The target, phosphopantetheine adenylyltransferase from an Acidimicrobiia bacterium: MTTALCPGSFDPPTNGHIDVIRRTARFADRIVVGVVGNPSKRAMFTPERRVELFDAVIAGWTDNDVHIEVIAHDGLVVDLVESHDIDVIVKGLRGTIDFENEQRMAHMNSTMVEVETLFLPTSPEVSFISSSLVREIATLGGSVDHLVPPPVRQAIGETR

The starting design, a 64-residue minibinder: MKKYKYIFVLFDVDEDDVKKQAEQLALKLKKVNPNTKVTKIEIIKKKGFYLVYIYYYSDDDFFQ

Structure prediction before any mutation:
Amino acid sequence: MTTALCPGSFDPPTNGHIDVIRRTARFADRIVVGVVGNPSKRAMFTPERRVELFDAVIAGWTDNDVHIEVIAHDGLVVDLVESHDIDVIVKGLRGTIDFENEQRMAHMNSTMVEVETLFLPTSPEVSFISSSLVREIATLGGSVDHLVPPPVRQAIGETR
Amino acid sequence: MKKYKYIFVLFDVDEDDVKKQAEQLALKLKKVNPNTKVTKIEIIKKKGFYLVYIYYYSDDDFFQ
């Protein structure tokens, strides 16, 4: 049994994040989606709201055999590794942006607990999508229909 | 220079192409940091996917 942690801010969740989670389900038996906050960020949604949005997206899945749990966590990613018996951390890589930052985080986590980080190269169709891009487009009144799943699109429409 | 590794998960890759894709990933790492020196690529076949380990040295002091 393999339990994977997919950590991130997810503000908001995007189709890129969903791609990573769905592909992780191809090798993991259980997935924990860890919504972690960063106090220095301007948040579009509270951590609790992000959990609700993910839950709504996952509830619409009819072809998923893997157990997925979405949680909000105020603290270190490694706390989740211990508390939820995580075997591996999985992160998507969008092109070459922040390879070094992602590796720094992966290395630091591995020095604190016994865990490795697996990187998933994202497909070209979703690799350009980021939460910050979605937030920027939404602020300017643009459509995000093709960037986020429907529950997230609806929630963004409600904040305008 | 310090020693590091990346671990990638590759899906839907033909056995004949996996080495080529692993080499392409190593080239991307060098584009990100030109001082990167890849020393080893290890490919482990799993049921339905491949794990690709890319070991490298870099002169960036990300880790003290």

The site centred on a largely hydrophobic target strand running from E116 to P121, with L93 nearby. Helices flanked it, one presenting R23, R26 and F27, another F99, E100, Q103, R104 and H107. Those three residues in the twenties, and everything numbered above 64, belong to the target; all other residues named here are the binder's. Plausible as they may look, the structures and binding effects were computed, never measured.

At the start, the binder's first strand paired with the target's, I7 and V9 making backbone hydrogen bonds to F119. Its first helix lay against T96, F99 and E100, and its tail reached R104 and H107.

In the first round, swapping in K5M/I7V left a much weaker predicted binder. K5 had formed a salt bridge with E116, and I7 had packed against E116 and L118. Methionine has no charge and valine is a carbon shorter, so both contacts may have suffered, but the variant had no reliable pose to inspect.

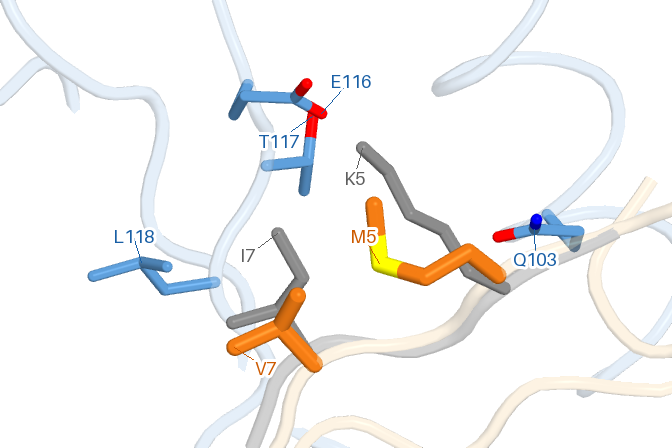
K5M/I7V overlaid on the earlier pose near Q103, E116 and L118, with old side chains gray, new ones orange and target residues blue. Only one of the repeated predictions is pictured each time, with dashes for its possible hydrogen bonds; the text goes by what most predictions agree on, which may be fewer bonds.

Once L25Y/N33Y was introduced, predicted binding became neither tighter nor weaker. In the first helix, L25 had only grazed P121, whereas Y25 packed against it. In the following loop, Y33 turned a marginal contact with E100 into packing and a hydrogen bond to its backbone. V32 lost touch with F99, perhaps offsetting these gains, and the starting design was kept.

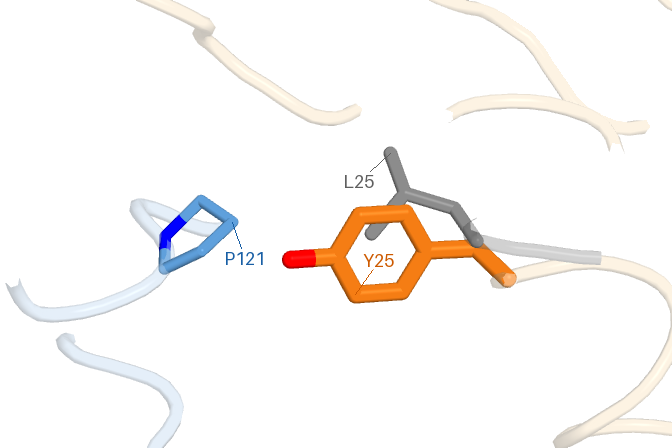
L25Y beside the target's P121.

The F8R/K28R variant's predicted affinity fell sharply, and its position on the target became uncertain. F8 had sat against L93, F119 and P121, a nonpolar patch ill suited to a charged arginine. That seems a likelier cause than the conservative change at helix residue K28, which had rested on T96.

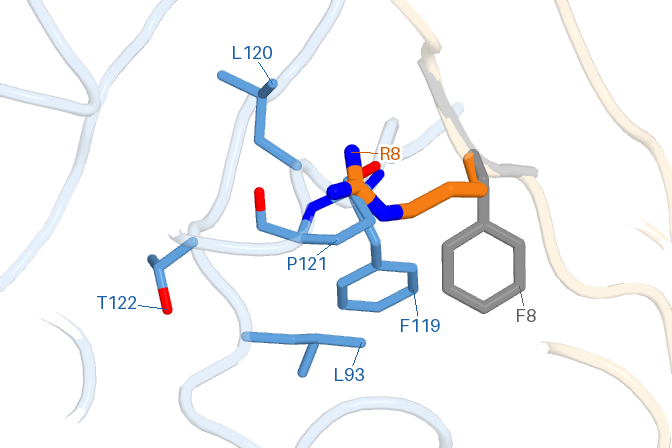
F8R overlaid on the earlier pose, facing L93, F119 and P121.

The L51F/F62Y variant, again built from the starting design, was computed to be the weaker binder. L51, on the third strand, had just brushed L118, and F62 in the tail had lain against E100 and R104. Both replacements added bulk, but without a trustworthy pose I could not tell which was unwelcome.

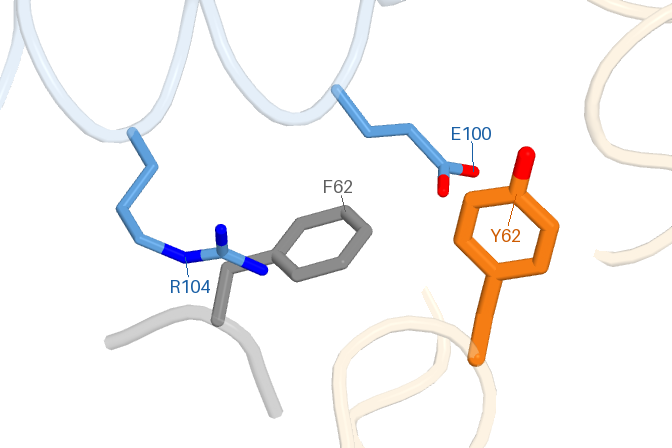
F62Y overlaid on the earlier pose beside E100 and R104.

With I7S/L51R swapped in, the binder ended up far weaker in the prediction, with no dependable pose. Both original side chains had been near L118. Replacing them with a small hydroxyl and a positive charge probably deprived that leucine of its hydrophobic cover.

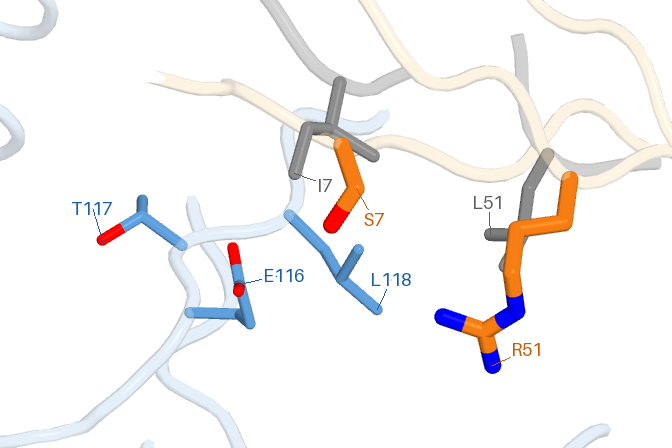
I7S/L51R near E116, T117 and L118.

Once Y6E/L10S went into the first strand, predicted binding became much weaker. Y6 had packed against Q103 and F119 while hydrogen bonding to the F99 backbone, and L10 had covered P121. No convincing complex emerged, plausibly because glutamate and serine could not replace those nonpolar surfaces.

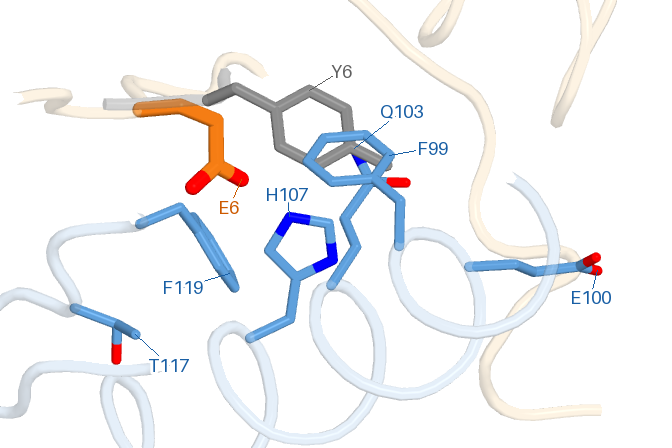
Y6E among F99, E100, Q103 and F119.

The F11L/V13F variant's predicted affinity increased. F11, at the end of the first strand, had touched R23, R26, F27 and L120; the smaller leucine kept only the two arginines. V9 picked up L120, while V32 let go of E100. Position 13, in the adjoining loop, made no stable contact before or after. The contacts did not explain the gain, but this became the best design so far.

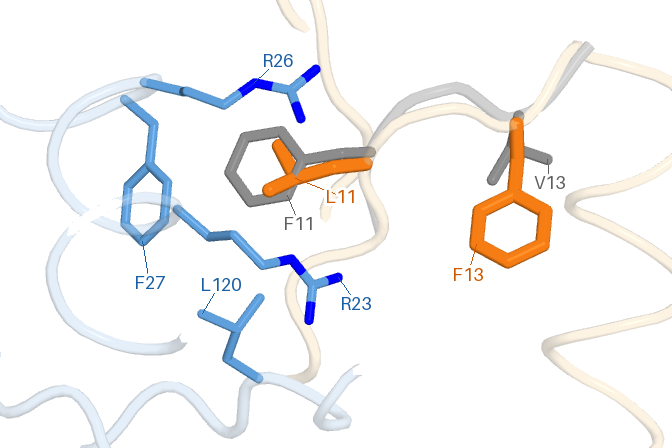
F11L/V13F near R23, R26, F27 and L120.

Built on that design, K5S/L10D was predicted to be much the weaker binder and could not be placed with confidence. Serine could not reproduce the salt bridge from K5 to E116, and aspartate put a charge where L10 had met P121. Both residues are also poor strand formers, which may have added to the cost.

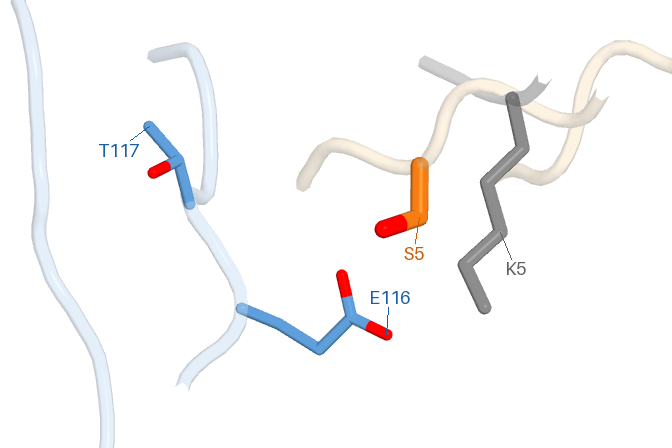
K5S overlaid on the earlier pose beside E116 and T117.

Swapping in F49Y/F63S gave a stronger predicted binder. Loop residue 49 packed on F27 with either ring, so the aromatic contact survived the added hydroxyl. F63 had by then no steady hold on the target, and S63 made none. Shedding an idle hydrophobic group may have helped, though the contacts offered no clear reason. Both mutations joined the best design so far.

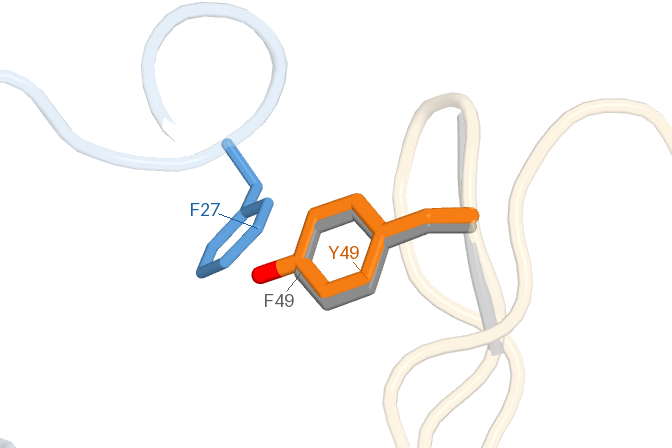
F49Y against the target's F27.

Once I7N/K28I was introduced, the binder became far weaker by prediction, with no credible pose. Asparagine is a polar, poorly strand-forming substitute for an isoleucine that had packed on E116 and L118 and paired with F119. Isoleucine at 28, meanwhile, lacked the reach of the lysine that had lain across T96 and F99.

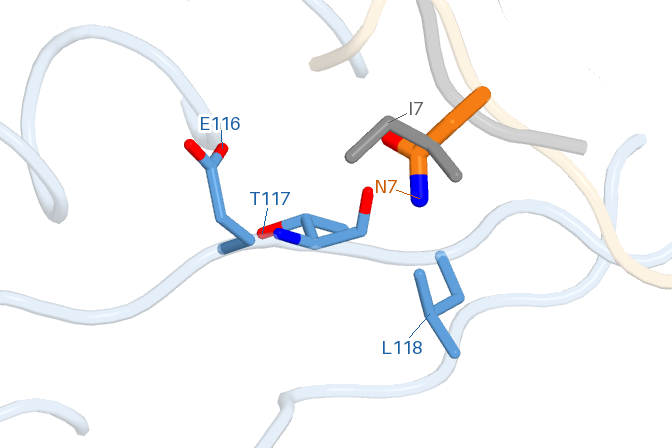
I7N overlaid on the earlier pose near E116, T117 and L118.

The Y4F/L25K variant's computed affinity dropped steeply, and its pose was unresolved. Y4, early in the first strand, had packed on H107 and gave up only a hydroxyl. L25 had scarcely reached F99, so the lost contact alone seemed too small an explanation; a lysine there may have disturbed the binder's own packing.

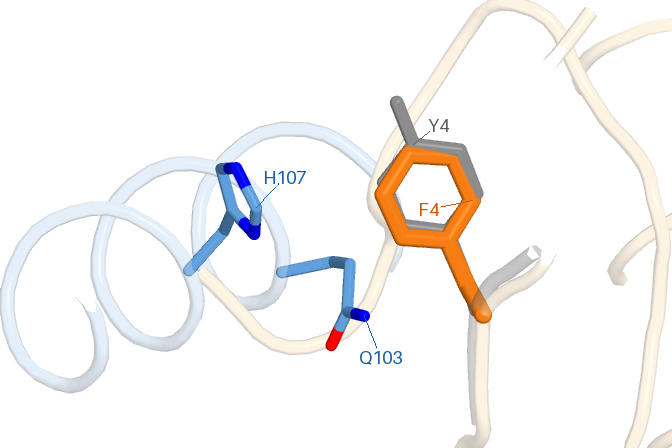
Y4F overlaid on the earlier pose near Q103 and H107.

L25Y/Y55H, made from the best design so far, was by far the weaker predicted binder and had no reliable placement. L25 had been marginal at F99, and Y55 on the third strand had no regular target contact. Since Y25 had been tolerated earlier, suspicion fell on H55, although the background had changed too.

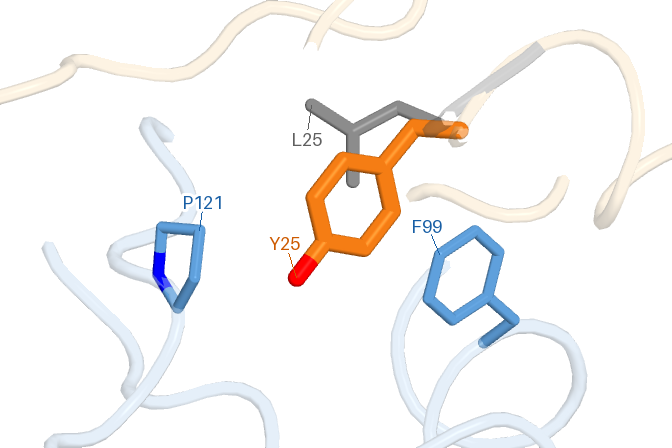
L25Y overlaid on the earlier pose near F99 and P121.

With L11A/Y49N swapped in, predicted binding ended up much weaker. L11 had packed on R23 and R26, and Y49 on F27. The pair removed most of the nonpolar bulk facing that helix, which may be why no well-defined complex was found.

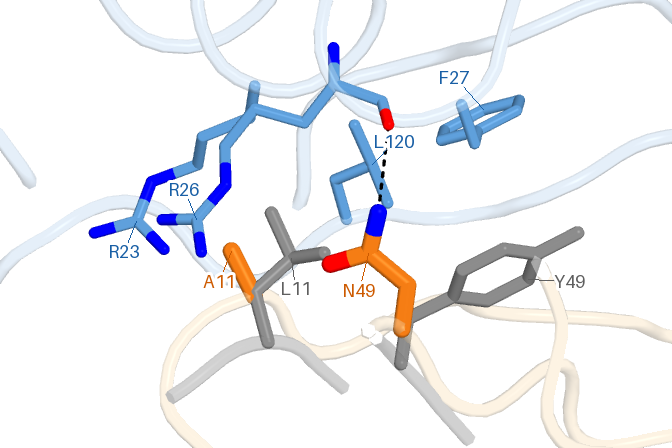
L11A/Y49N near R23, R26, F27 and L120.

Once V9A/L10I was introduced, the binder became far weaker in the model and lacked a convincing pose. V9 had touched F27, L118 and L120 while pairing with F119. Alanine keeps the backbone groups but fills less space and favors strands less. Isoleucine at 10 also changed the shape offered to P121, so either could have contributed.

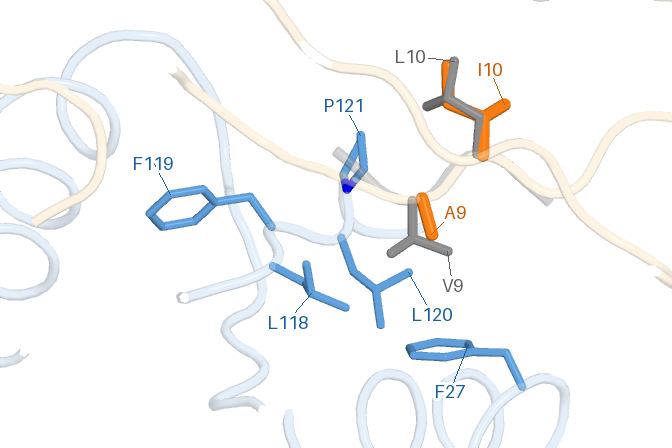
V9A/L10I overlaid on the earlier pose along F27 and L118 through P121.

The Y6P/L29M variant's predicted affinity decreased greatly. Y6 had packed on F99, Q103 and F119 and hydrogen bonded to the F99 backbone; proline, which also lacks the amide hydrogen used in sheets, merely grazed Q103. Helix residue 29 still met F99 as methionine, making proline the likelier culprit. The binder shifted, gaining a backbone hydrogen bond between I7 and Q103 and L11 contacts with F27 and L118, but losing the K5 salt bridge and the I7 packing.

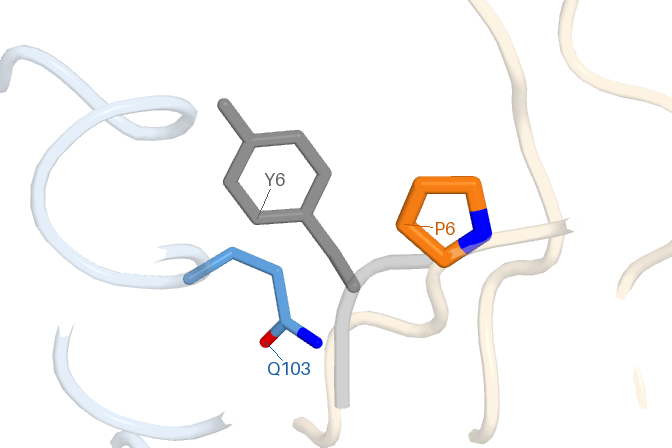
Y6P near Q103, with the old binder overlaid on the new pose.

G48K/V52A, built from the best design so far, was the stronger predicted binder. Loop residue G48 had made no lasting contact, whereas K48 packed on F27, presumably through its aliphatic stem. Position 52, on the third strand, stayed off the interface. The binder shifted here too: Y6 took over H107 from Y4, F8 reached Q103, and I7 made a backbone hydrogen bond with Q103. The K5 salt bridge and the Y6 hydrogen bond to F99 disappeared. In this arrangement L11 paired with F119, and F13 lay on R23, R26 and F27. Both mutations were carried forward, their separate effects unknown.

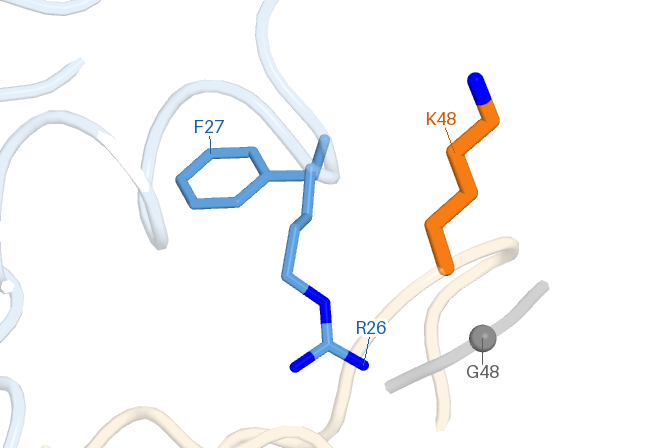
G48K beside R26 and F27.

Swapping L25Y/S63F into this new best design left a far weaker predicted binder. Y25 added L93 to the F99 contact that leucine had made, and F63 packed on H107 and T111 where serine had hardly touched H107. Y56, however, lost F99. The larger rings may have displaced better packing, but the contacts scarcely accounted for so large a decline.

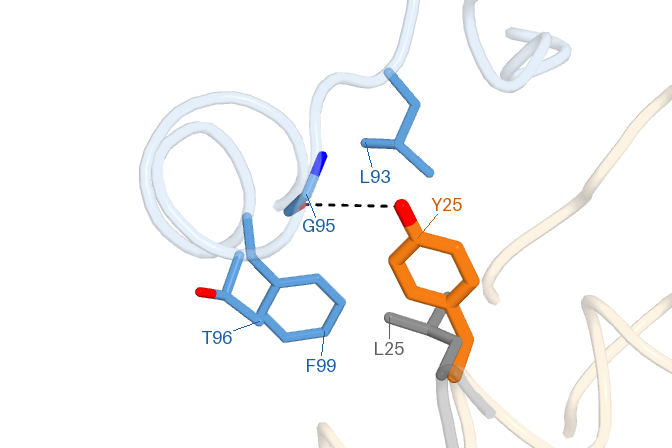
L25Y among L93, T96 and F99.

Once I7E/L51I was introduced, predicted binding became weaker. E7 kept the backbone hydrogen bond to Q103 but brought a negative charge close to E116, a probable repulsion. I51 only skimmed L118, which leucine had packed against. L11 gained L120, while K28 lost T96 and Y56 lost F99.

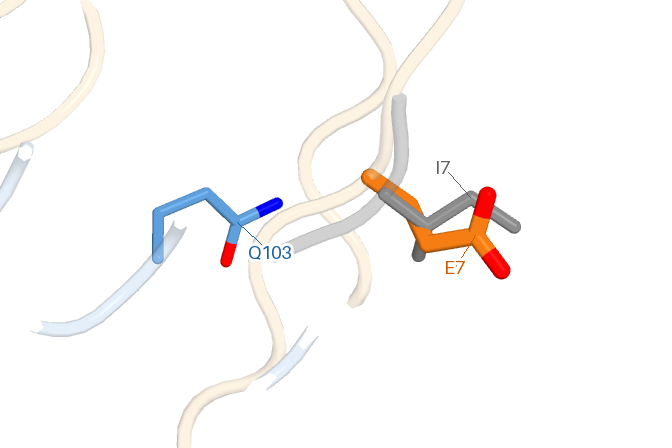
I7E beside the target's Q103.

The L11Q/F13W variant's expected affinity decreased markedly, with no pose I could trust. L11 had packed on F27 and L118, a hydrophobic setting that glutamine would suit poorly. Tryptophan may also have been too large for the place F13 held against R23, R26 and F27.

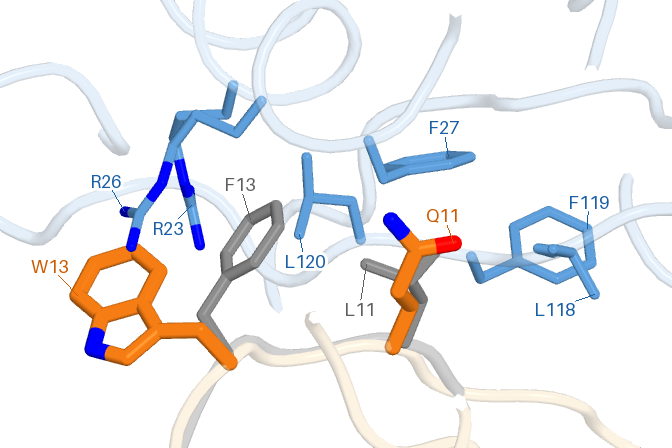
L11Q/F13W overlaid on the earlier pose near R23, R26, F27, L118 and F119.

The best design overall carried F11L/V13F/G48K/F49Y/V52A/F63S. It was predicted to bind far better than the start, and its interface was modelled with confidence.

Its sequence: MKKYKYIFVLLDFDEDDVKKQAEQLALKLKKVNPNTKVTKIEIIKKKKYYLAYIYYYSDDDFSQ

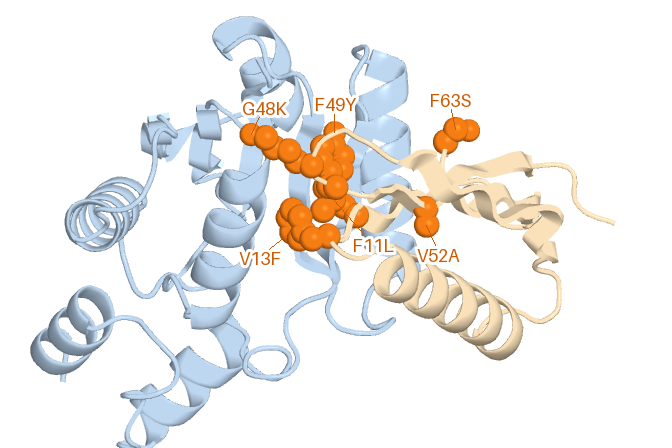
The final complex, with the target pale blue, the binder pale orange and the side chains that differ from the start as orange spheres.

For this target, the predictions favored a hydrophobic edge strand paired with the F119 backbone, finally through V9 and L11. They favored aromatic rings at 6 against H107 and at 8 against L93, F99, Q103 and F119, with aliphatic side chains at 9, 11 and 51 over L118. The target's F27 was covered by L11, F13, Y49 and K48, and acidic D12 formed a salt bridge with R23. On the other flank, leucines at 25 and 29 and Y56 covered F99, Y53 and Y56 hydrogen bonded to E116 and Q103, and F62 lay on Q103, R104 and H107.

Mutations always came in pairs, so the cautions are inferences. The predictions disfavored polar, charged or very small substitutions from positions 6 through 11, proline in that strand, and an acid near E116. Added bulk was no guarantee either, since larger rings at 25 and 63 together made new contacts yet lowered predicted affinity.